Edits to a nanobody designed against a Microviridae nonstructural protein

The target was a nonstructural protein from unclassified Microviridae.

Target sequence: MFGTKVKHQADLEVFTIFDTKTGSYEIPTLAINHLDLQRQLINMFKNPEQRNNKFLVNAEDYQVFRIATYDRKTGKLEASSMEHICNMHDLRVIAQPSGLVPEAQKTENVTYMTQQ

Starting nanobody, numbered sequentially rather than by an antibody scheme: EVQLLESGGGLVQAGDSLRLSCAASGRTSSIYYMGWFRQAPGKEREFVAAILLSLDYGYYADSVKGRFTISRDNAKNTVYLQMNSLKPEDTAIYYCAALLPGRKSRPYRASDYNYWGQGTQVTVSS

Co-folded model of the target and the binder:
């Protein structure tokens, strides 16, 4: 089975974003699961009002990790092993038509292309 | 550890189609990209396609855009490369590769991939 598993029996999952440039973690964010978080980030990147958001502009510097689960009924936070979810630049590629962040995505030898 | 086994190569004529398969075994849940690279005689290994497994999103080299499609069957731990409208220039050994998460991993960089298959020959005659 490829891919990350949803944590069983937790109401929400807790994520953080690692800034590889500063070596520090952002304030944690909650989502139903890792797929929900990725969808939310992609939708944020598609929003023209977010064109200057640091996670979009500097996406190469950011990695997303899952760090805990949170149960809304009990208020209990349970730490988990840190699990890599995605690199933010992949979400930028998925979200961007070529017109919003045109020059940050160039490669030396390959142009990124959408799946059919 | 991850083991990769390619299949589906062969000899075809220009304009034909082939479907390559890459079966993965071992610790497959941690794989971030699965990719295809190719190497023609006397040339350097070049990127063909990769799939971001979490979102089923495909990356393609310009030379194969619109002709090749990468996909997966998660239940079988298998990734496919559908190659349509084959050209003699597509002749190469095709390698499957798996990339585990890393700092600035890129789908097109062969040096970032951790595990490699043995390759399958694709030959396209004119």
């Amino acid at each position: 089975m490829f891919g990350t598993k949803v944590k069983h029996q937790a109401d929400l999952e807790v994520f953080t974003i690692f800034d590889t440039k500063t070596g520090s973690y952002e304030i944690p964010t909650l989502a139903i699961n890792h797929l929900d978080l990725q969808r939310q980030l992609i939708n944020m990147f598609k929003n023209p009002e977010q064109r200057n958001n640091k996670f979009l502009v500097n996406a190469e510097d950011y990695q997303v990790f899952r760090i805990a689960t949170y149960d809304r009924k009990t208020g209990k936070l349970e730490a988990s092993s840190m699990e890599h979810i995605c690199n933010m630049h992949d979400l930028r590629v998925i979200a961007q038509p070529s017109g919003l962040v045109p020059e940050a995505q160039k490669t030396e030898n390959v142009t990124y292309m959408t799946q059919q | 550890e991850v083991q990769l086994l390619e299949s589906g190569g062969g000899l075809v004529q220009a304009g034909d189609s082939l479907r390559l398969s890459c079966a993965a075994s071992g610790r497959t849940s941690s794989i971030y990209y699965m990719g295809w690279f190719r190497q023609a005689p006397g040339k350097e290994r070049e990127f063909v396609a990769a799939i971001l497994l979490s979102l089923d999103y495909g990356y393609y080299a310009d030379s194969v855009k619109g002709r090749f499609t990468i996909s997966r069957d998660n239940a079988k731990n298998t990734v496919y490369l559908q190659m349509n409208s084959l050209k003699p220039e597509d002749t190469a050994i095709y390698y499957c590769a798996a990339l585990l998460p890393g700092r600035k991993s890129r789908p097109y960089r062969a040096s970032d991939y951790n595990y490699w298959g043995q390759g399958t020959q694709v030959t396209v005659s004119s």

All structures and binding outcomes below were predicted by computation, and none was measured.

(1) Y33K+L52I+R103P was made on the starting design, the first baseline. Binder Tyr33 (CDR1) hydrogen-bonded to target Asp90, Leu52 (CDR2) packed against that aspartate, and Arg103 (CDR3) grazed target Gln63. In summary, the prediction was a setback. Lys33 formed a salt bridge with Asp90, but the binder shifted, losing hydrogen bonds from its Tyr59 and Ser54 to target Asp90 and Gln38, respectively. These losses may have outweighed the new charge pair.

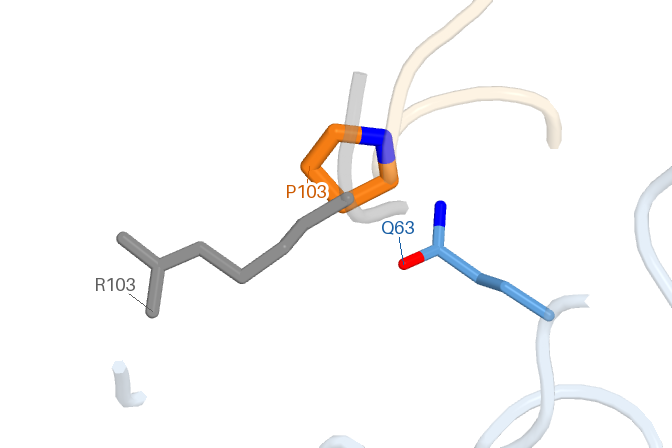
R103P beside target Gln63, with the old side chain gray, the new one orange and target residues blue. In every panel, a dashed line is a polar contact in that particular model; the text goes by what most predictions agree on, which may be fewer bonds.

(2) Y33H+L55F+R103P changed binder Tyr33 and Arg103 again, along with CDR2 Leu55, which lay against the target's helical residues Gln38 and Ile94. For this mutant, predicted binding was far lower. No reliable pose emerged, so contacts could not explain the drop.

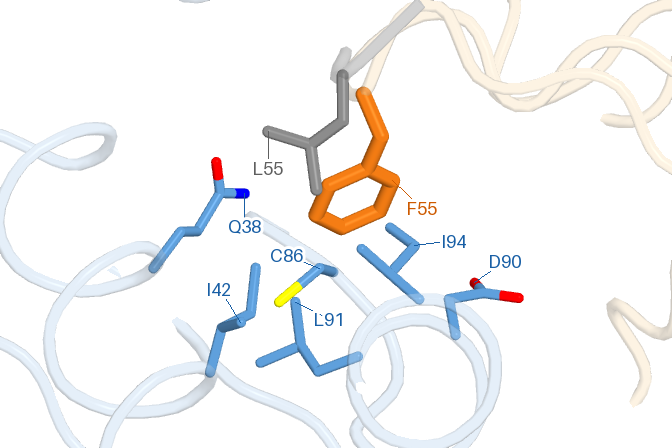
L55F with target Gln38, Cys86, Leu91 and Ile94.

(3) Y57R+Y59R+Y108T replaced three binder tyrosines that together covered target Val93, Ile94, Val110, Tyr112 and Thr114, with Tyr59 also bonding to target Asp90. Under these edits, the modelled interface became much weaker. The binder could not be placed with confidence, but charged or small side chains were plausibly poor substitutes for aromatic rings on a largely nonpolar surface.

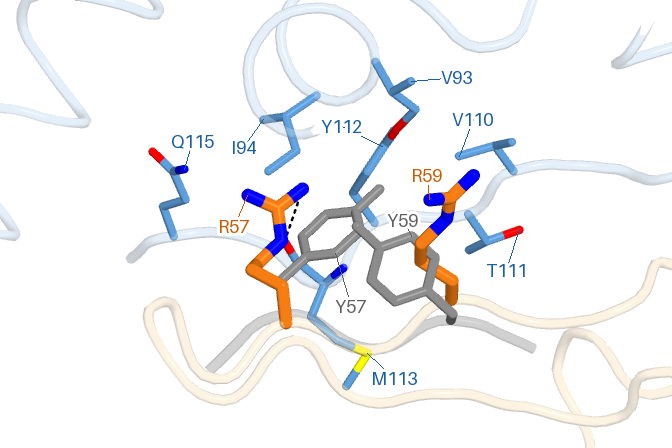
Y57R+Y59R with target Val93, Ile94 and Tyr112.

(4) Y33K+L99Q+N114D altered binder Tyr33, a partner of target Asp90, and two CDR3 residues without stable target contacts. With these edits installed, the nanobody was predicted to be a superior binder, and it became the baseline. Lys33 made a salt bridge with Asp90, Gln99 brushed target Asn87, and binder Thr28 and Leu53 reached target Gly3. Charge pairing may have helped, but mutant 1 had the same bridge, so the accompanying edits appeared to matter.

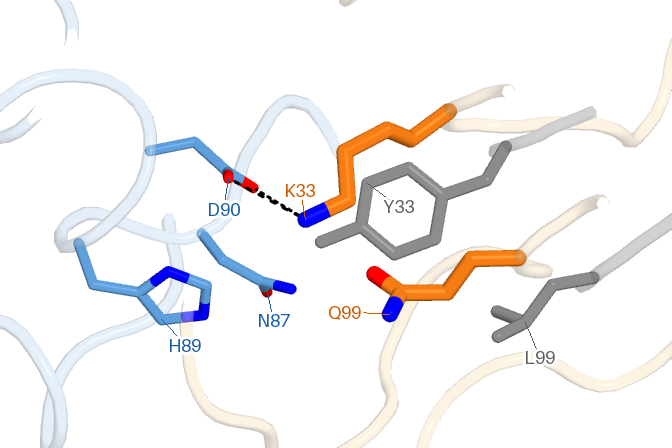
Y33K+L99Q with target Asn87, His89 and Asp90.

(5) Y32R+S54N+L55F replaced binder Tyr32, which packed against target His84, Cys86 and Asp90 and hydrogen-bonded to Asp90 and the Asn87 backbone. Binder Ser54 skimmed the target around His34, and Leu55 met target Gln38. Per the model, the combination probably lowered affinity sharply. Asn54 and Phe55 gained contacts, but Arg32 held only His84. Losing the tyrosine's link between a target strand and helix was a likely cost.

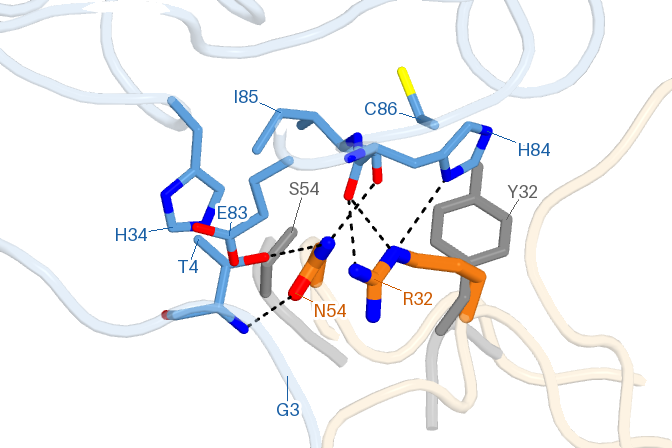
Y32R+S54N with target Thr4, His34, His84 and Ile85.

(6) S105P+A110E+D114N lay in CDR3, where only Ser105 of the three engaged the target, through hydrogen bonds to its Asn87 and His89. This form was predicted to grip the target far less tightly. Pro105 merely grazed His89, and the other two positions stayed free. Proline has neither a hydroxyl nor a backbone NH to donate, which may account for much of the loss.

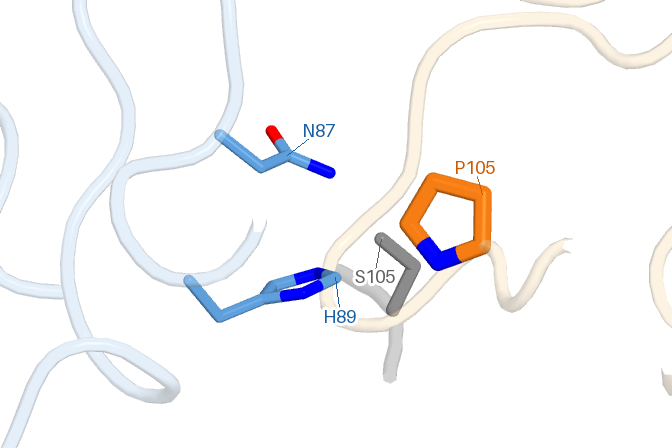
S105P with target Asn87 and His89.

(7) S54A+Y57F+R109S changed binder Ser54, loosely adjacent to target His34 and Gln38, Tyr57, which rested on target Ile94, and Arg109, which had no lasting contact. The predicted result was a large setback. Phe57 still met Ile94 and Ala54 remained peripheral, although the binder shifted and lost its contacts with target Gly3. The small local changes did not explain so large an effect.

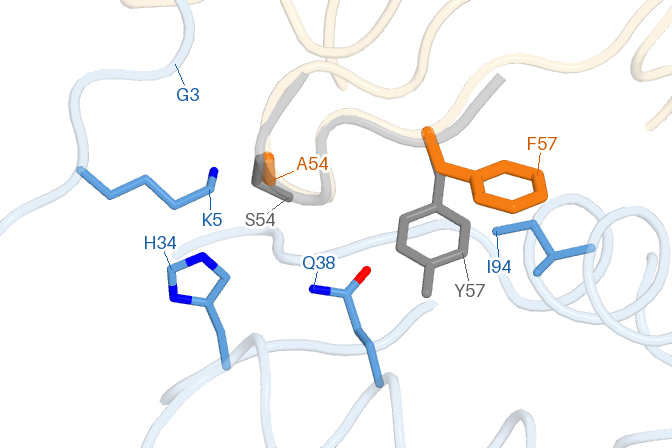
S54A+Y57F with target His34, Gln38 and Ile94.

(8) Y32H+Y57W+Y108S exchanged the binder tyrosines lying on the target's His84–Asp90 stretch, Ile94 and Val93, respectively. For this mutant, computed binding was far lower. There was no dependable pose to interpret, though histidine may have been too short to reproduce the hydrogen bonds of Tyr32.

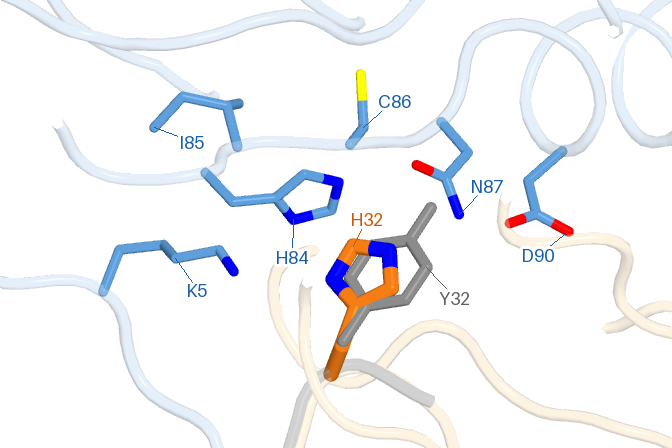
Y32H, laid onto the earlier design's pose, with target His84, Cys86, Asn87 and Asp90.

(9) Y32F+L53F+Y108L altered binder Tyr32, bonded to target Asn87 and Asp90, Leu53, against target Phe2 and Gly3, and Tyr108, against target Val93. Under these edits, the predicted interface became much weaker. Phe32 packed against target His84 and Asn87 without hydrogen bonds, Phe53 disengaged, and Leu108 moved to target Glu60, Gln63 and Asn87. Binder Ala24 and Met34 also released Phe2. Both the missing hydroxyl at position 32 and the disturbed packing around Phe2 probably contributed.

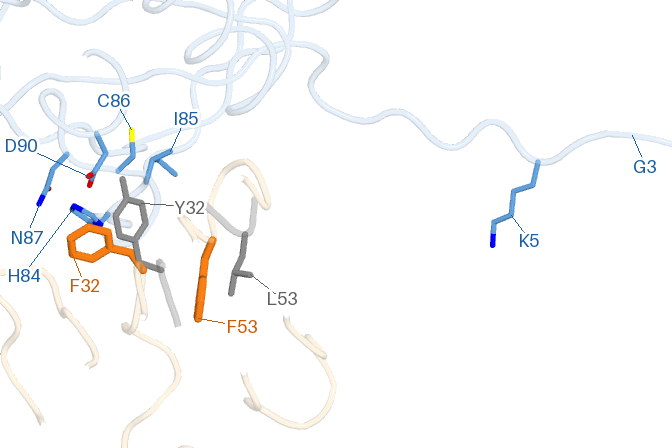
Y32F+L53F with target Gly3, His84, Asn87 and Asp90.

(10) S54D+P101G+R106P changed the lightly engaged binder Ser54, together with CDR3 Pro101 and Arg106, which leaned on target His84 and Glu60, respectively. With these installed, the nanobody was predicted to be an inferior binder. Asp54 hydrogen-bonded to target His34 and Gln38, but Gly101 scarcely reached His84, Pro106 had no partner, and binder Lys33 lost its salt bridge to target Asp90. The new bonds apparently did not repay these losses.

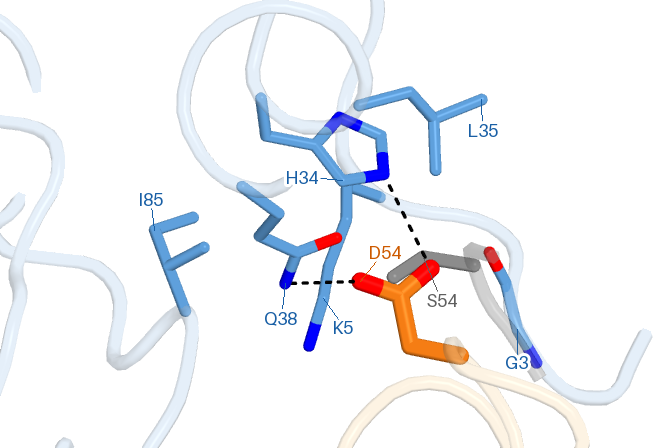
S54D with target His34, Leu35 and Gln38.

(11) K104V+R106Y+Y108K altered CDR3, where Lys104 grazed target Thr20 and Gln63, Arg106 met target Glu60, and Tyr108 covered target Val93. This form was expected to hold the target much less tightly. Val104 and Tyr106 only brushed Glu60, while Lys108 turned to target Thr107 and Glu108. Removing two positive charges from a loop facing a glutamate may have been unfavorable.

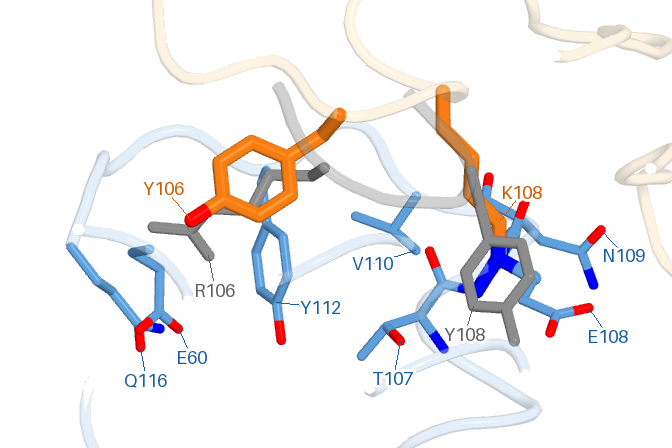
R106Y+Y108K with target Glu60, Thr107 and Glu108.

(12) K33N+K104D+R106N replaced three basic binder residues: Lys33, paired with target Asp90, Lys104, near target Gln63, and Arg106, against target Glu60. Per the model, this probably reduced affinity greatly. No trustworthy pose was obtained, but the much more negative binder plausibly matched the two target carboxylates poorly.

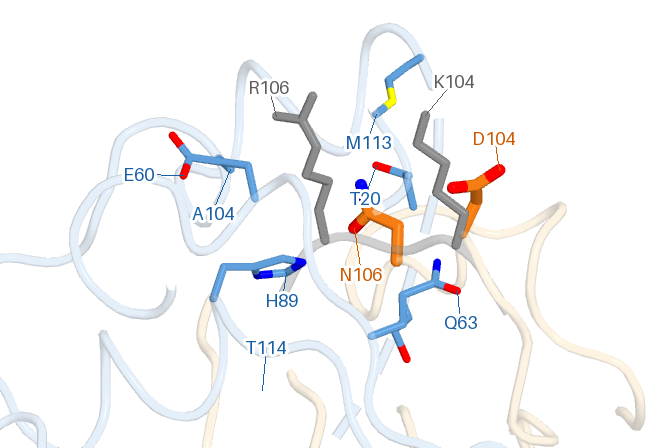
K104D+R106N with target Thr20, Glu60, Gln63 and His89.

(13) Y59I+P107A+Y108G changed binder Tyr59, which bonded to target Asp90 and shared target Val93 with Tyr108, and Pro107, which sat against target His89. Overall, the prediction was a setback. Ile59 retained Val93 but could not bond to Asp90, Ala107 and Gly108 lost contact, and binder Lys104 approached target Lys21. The missing hydrogen bond, reduced packing and charge repulsion were all possible causes.

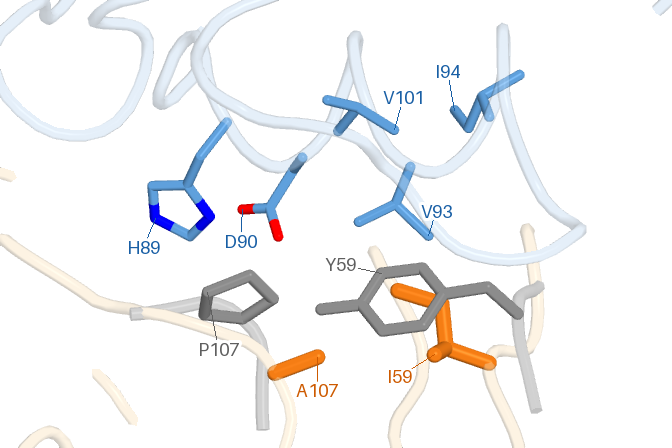
Y59I+P107A with target His89, Asp90 and Val93.

(14) L52I+R103P+P107A altered binder Leu52, against target Asp90 and Ile94, Arg103, whose backbone bonded to target Gln63, and Pro107, against target His89. For this mutant, predicted binding was higher, and it became the baseline. Ile52 kept only Asp90, Pro103 made glancing contacts and Ala107 had no stable ones. In the shifted pose, however, binder Ser54 hydrogen-bonded to target His34 and Ile85, and binder Arg106 formed a salt bridge with target Glu60. The benefit therefore seemed indirect, perhaps arising from how the loops were seated.

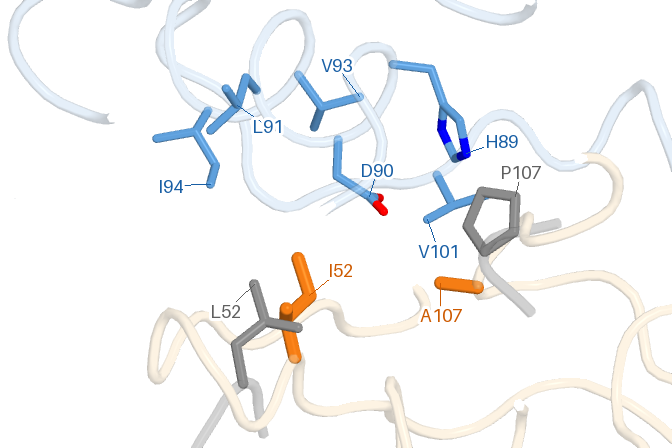
L52I+P107A with target His89, Asp90 and Ile94.

(15) Y57F+G102Y+R106K replaced binder Tyr57, on target Ile94, Gly102, whose backbone bonded to target Asn87, and Arg106, paired with target Glu60. Under these edits, the computed interface became far weaker. Phe57 kept Ile94 and Tyr102 met target Gln63, but Lys106 hardly reached Glu60, and binder Tyr59 and Ser105 lost their hydrogen bonds to the target. A bulky ring in place of glycine may have displaced CDR3, and positive charge alone did not preserve the salt bridge.

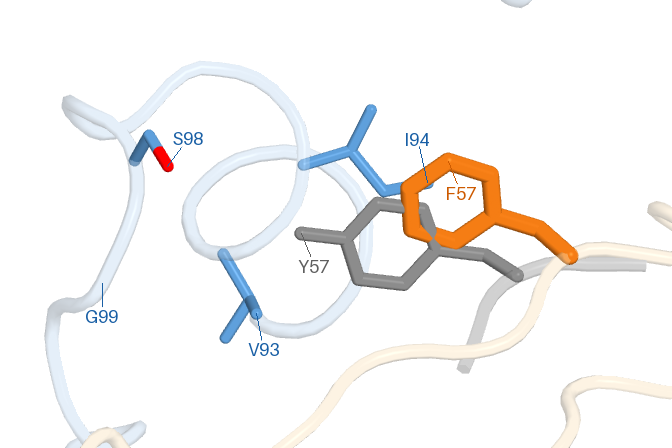
Y57F with target Val93 and Ile94.

(16) Y57H+A110T+S111P changed binder Tyr57, on target Ile94, and two CDR3 residues with no persistent contact. With these installed, the nanobody was modelled as a greatly inferior binder. His57 still touched Ile94 and the other two remained free, yet binder Ser105 lost its bonds to target Asn87 and His89. Contacts at the edited sites offered no explanation, although a change in CDR3 shape was possible.

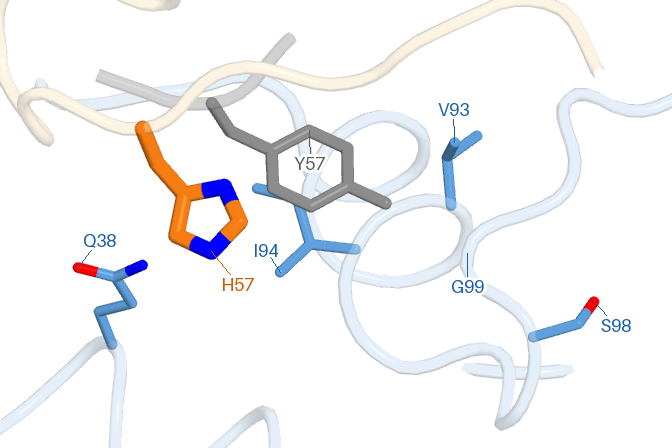
Y57H with target Gln38, Val93 and Ile94.

(17) M34Q+L55V+R106Y altered binder Met34, against target Phe2, Leu55, against target Gln38 and Cys86, and Arg106, bridged to target Glu60. Per the model, the edits probably lowered affinity. Gln34 released Phe2, as did binder Ala24 and Leu53, the shorter Val55 made only faint contacts, and Tyr106 moved to target His89. Poorer nonpolar packing and the lost charge pair likely outweighed new CDR3 backbone hydrogen bonds.

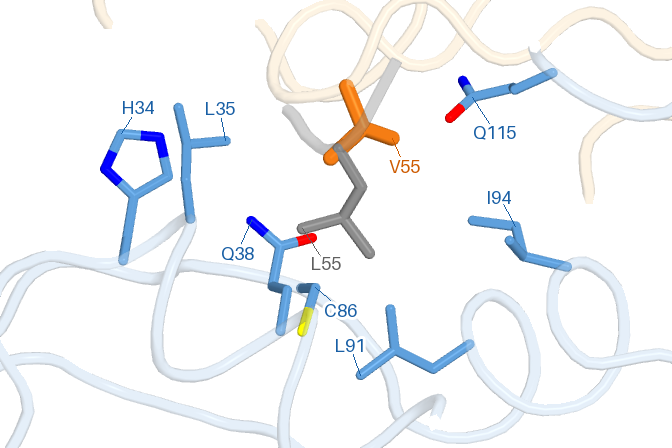
L55V with target Leu35, Gln38, Cys86 and Ile94.

(18) K33Y+I52L+P103R restored the starting residues at binder Lys33 and Ile52, both on target Asp90, and at Pro103, which grazed target Glu60 and Gln63. This form was predicted to grip the target far less tightly. Tyr33 replaced the salt bridge with a hydrogen bond, Arg103 met target Thr20, and binder Ser54 lost its bonds to target His34 and Ile85. The trio disfavored in mutant 1 was thus preferred here, suggesting that its value depended on one or more of L99Q, P107A and N114D.

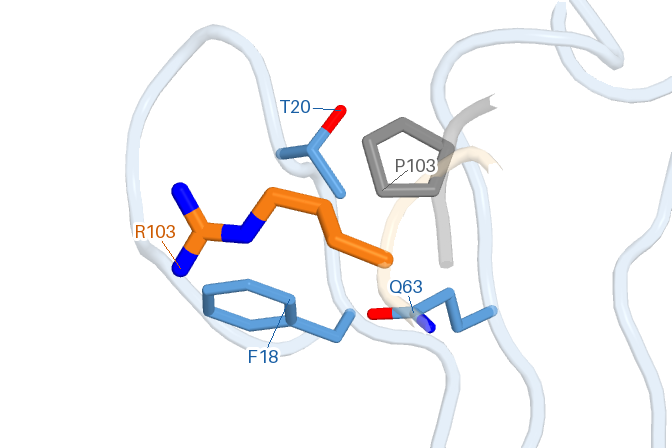
P103R with target Phe18, Thr20 and Gln63.

The best design was mutant 14, which carried Y33K+L99Q+N114D and L52I+R103P+P107A. It was predicted to bind far better than the starting nanobody, and its interface was modelled with moderate confidence.

Final sequence: EVQLLESGGGLVQAGDSLRLSCAASGRTSSIYKMGWFRQAPGKEREFVAAIILSLDYGYYADSVKGRFTISRDNAKNTVYLQMNSLKPEDTAIYYCAAQLPGPKSRAYRASDYDYWGQGTQVTVSS

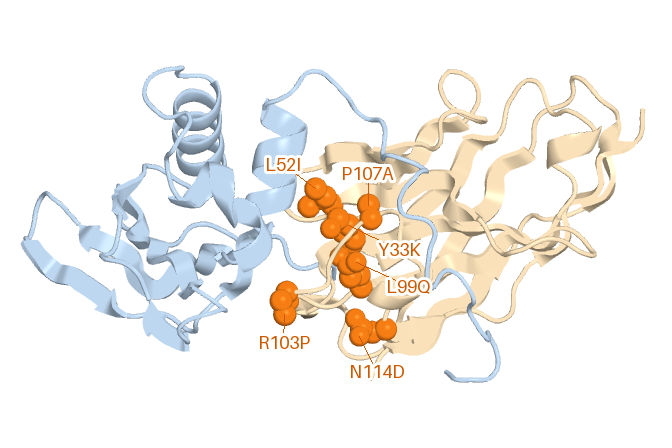
The whole final complex, with the target pale blue, the binder pale orange and side chains that differ from the start as orange spheres.

Because edits always came in threes, preferences at single positions were inferences. The predictions favored a binder that surrounded target Asp90 with a positive charge at position 33, tyrosine hydroxyls at 32 and 59, and an aliphatic side chain at 52. They also favored nonpolar packing around target Phe2, supplied by binder Ala24, Ile31, Met34, Leu53 and Val79. In CDR2, the preferred set was a small polar Ser54 bonding to target His34 and Ile85, Leu55 against target Gln38 and Cys86, and Tyr57 on target Ile94. In CDR3, it was Pro101 on target His84, glycine at 102, Ser105 bonding to target Asn87 and His89, and arginine at 106 opposite target Glu60.

The predictions disfavored every combination that replaced binder Tyr32, Ser54, Leu55, Tyr57, Tyr59, Arg106 or Tyr108, as well as those that put proline at 105 or loosened the packing around target Phe2. They favored Lys33, Ile52 and Pro103 as a set when CDR3 also carried Gln99, Ala107 and Asp114, even though those three residues made little contact with the target.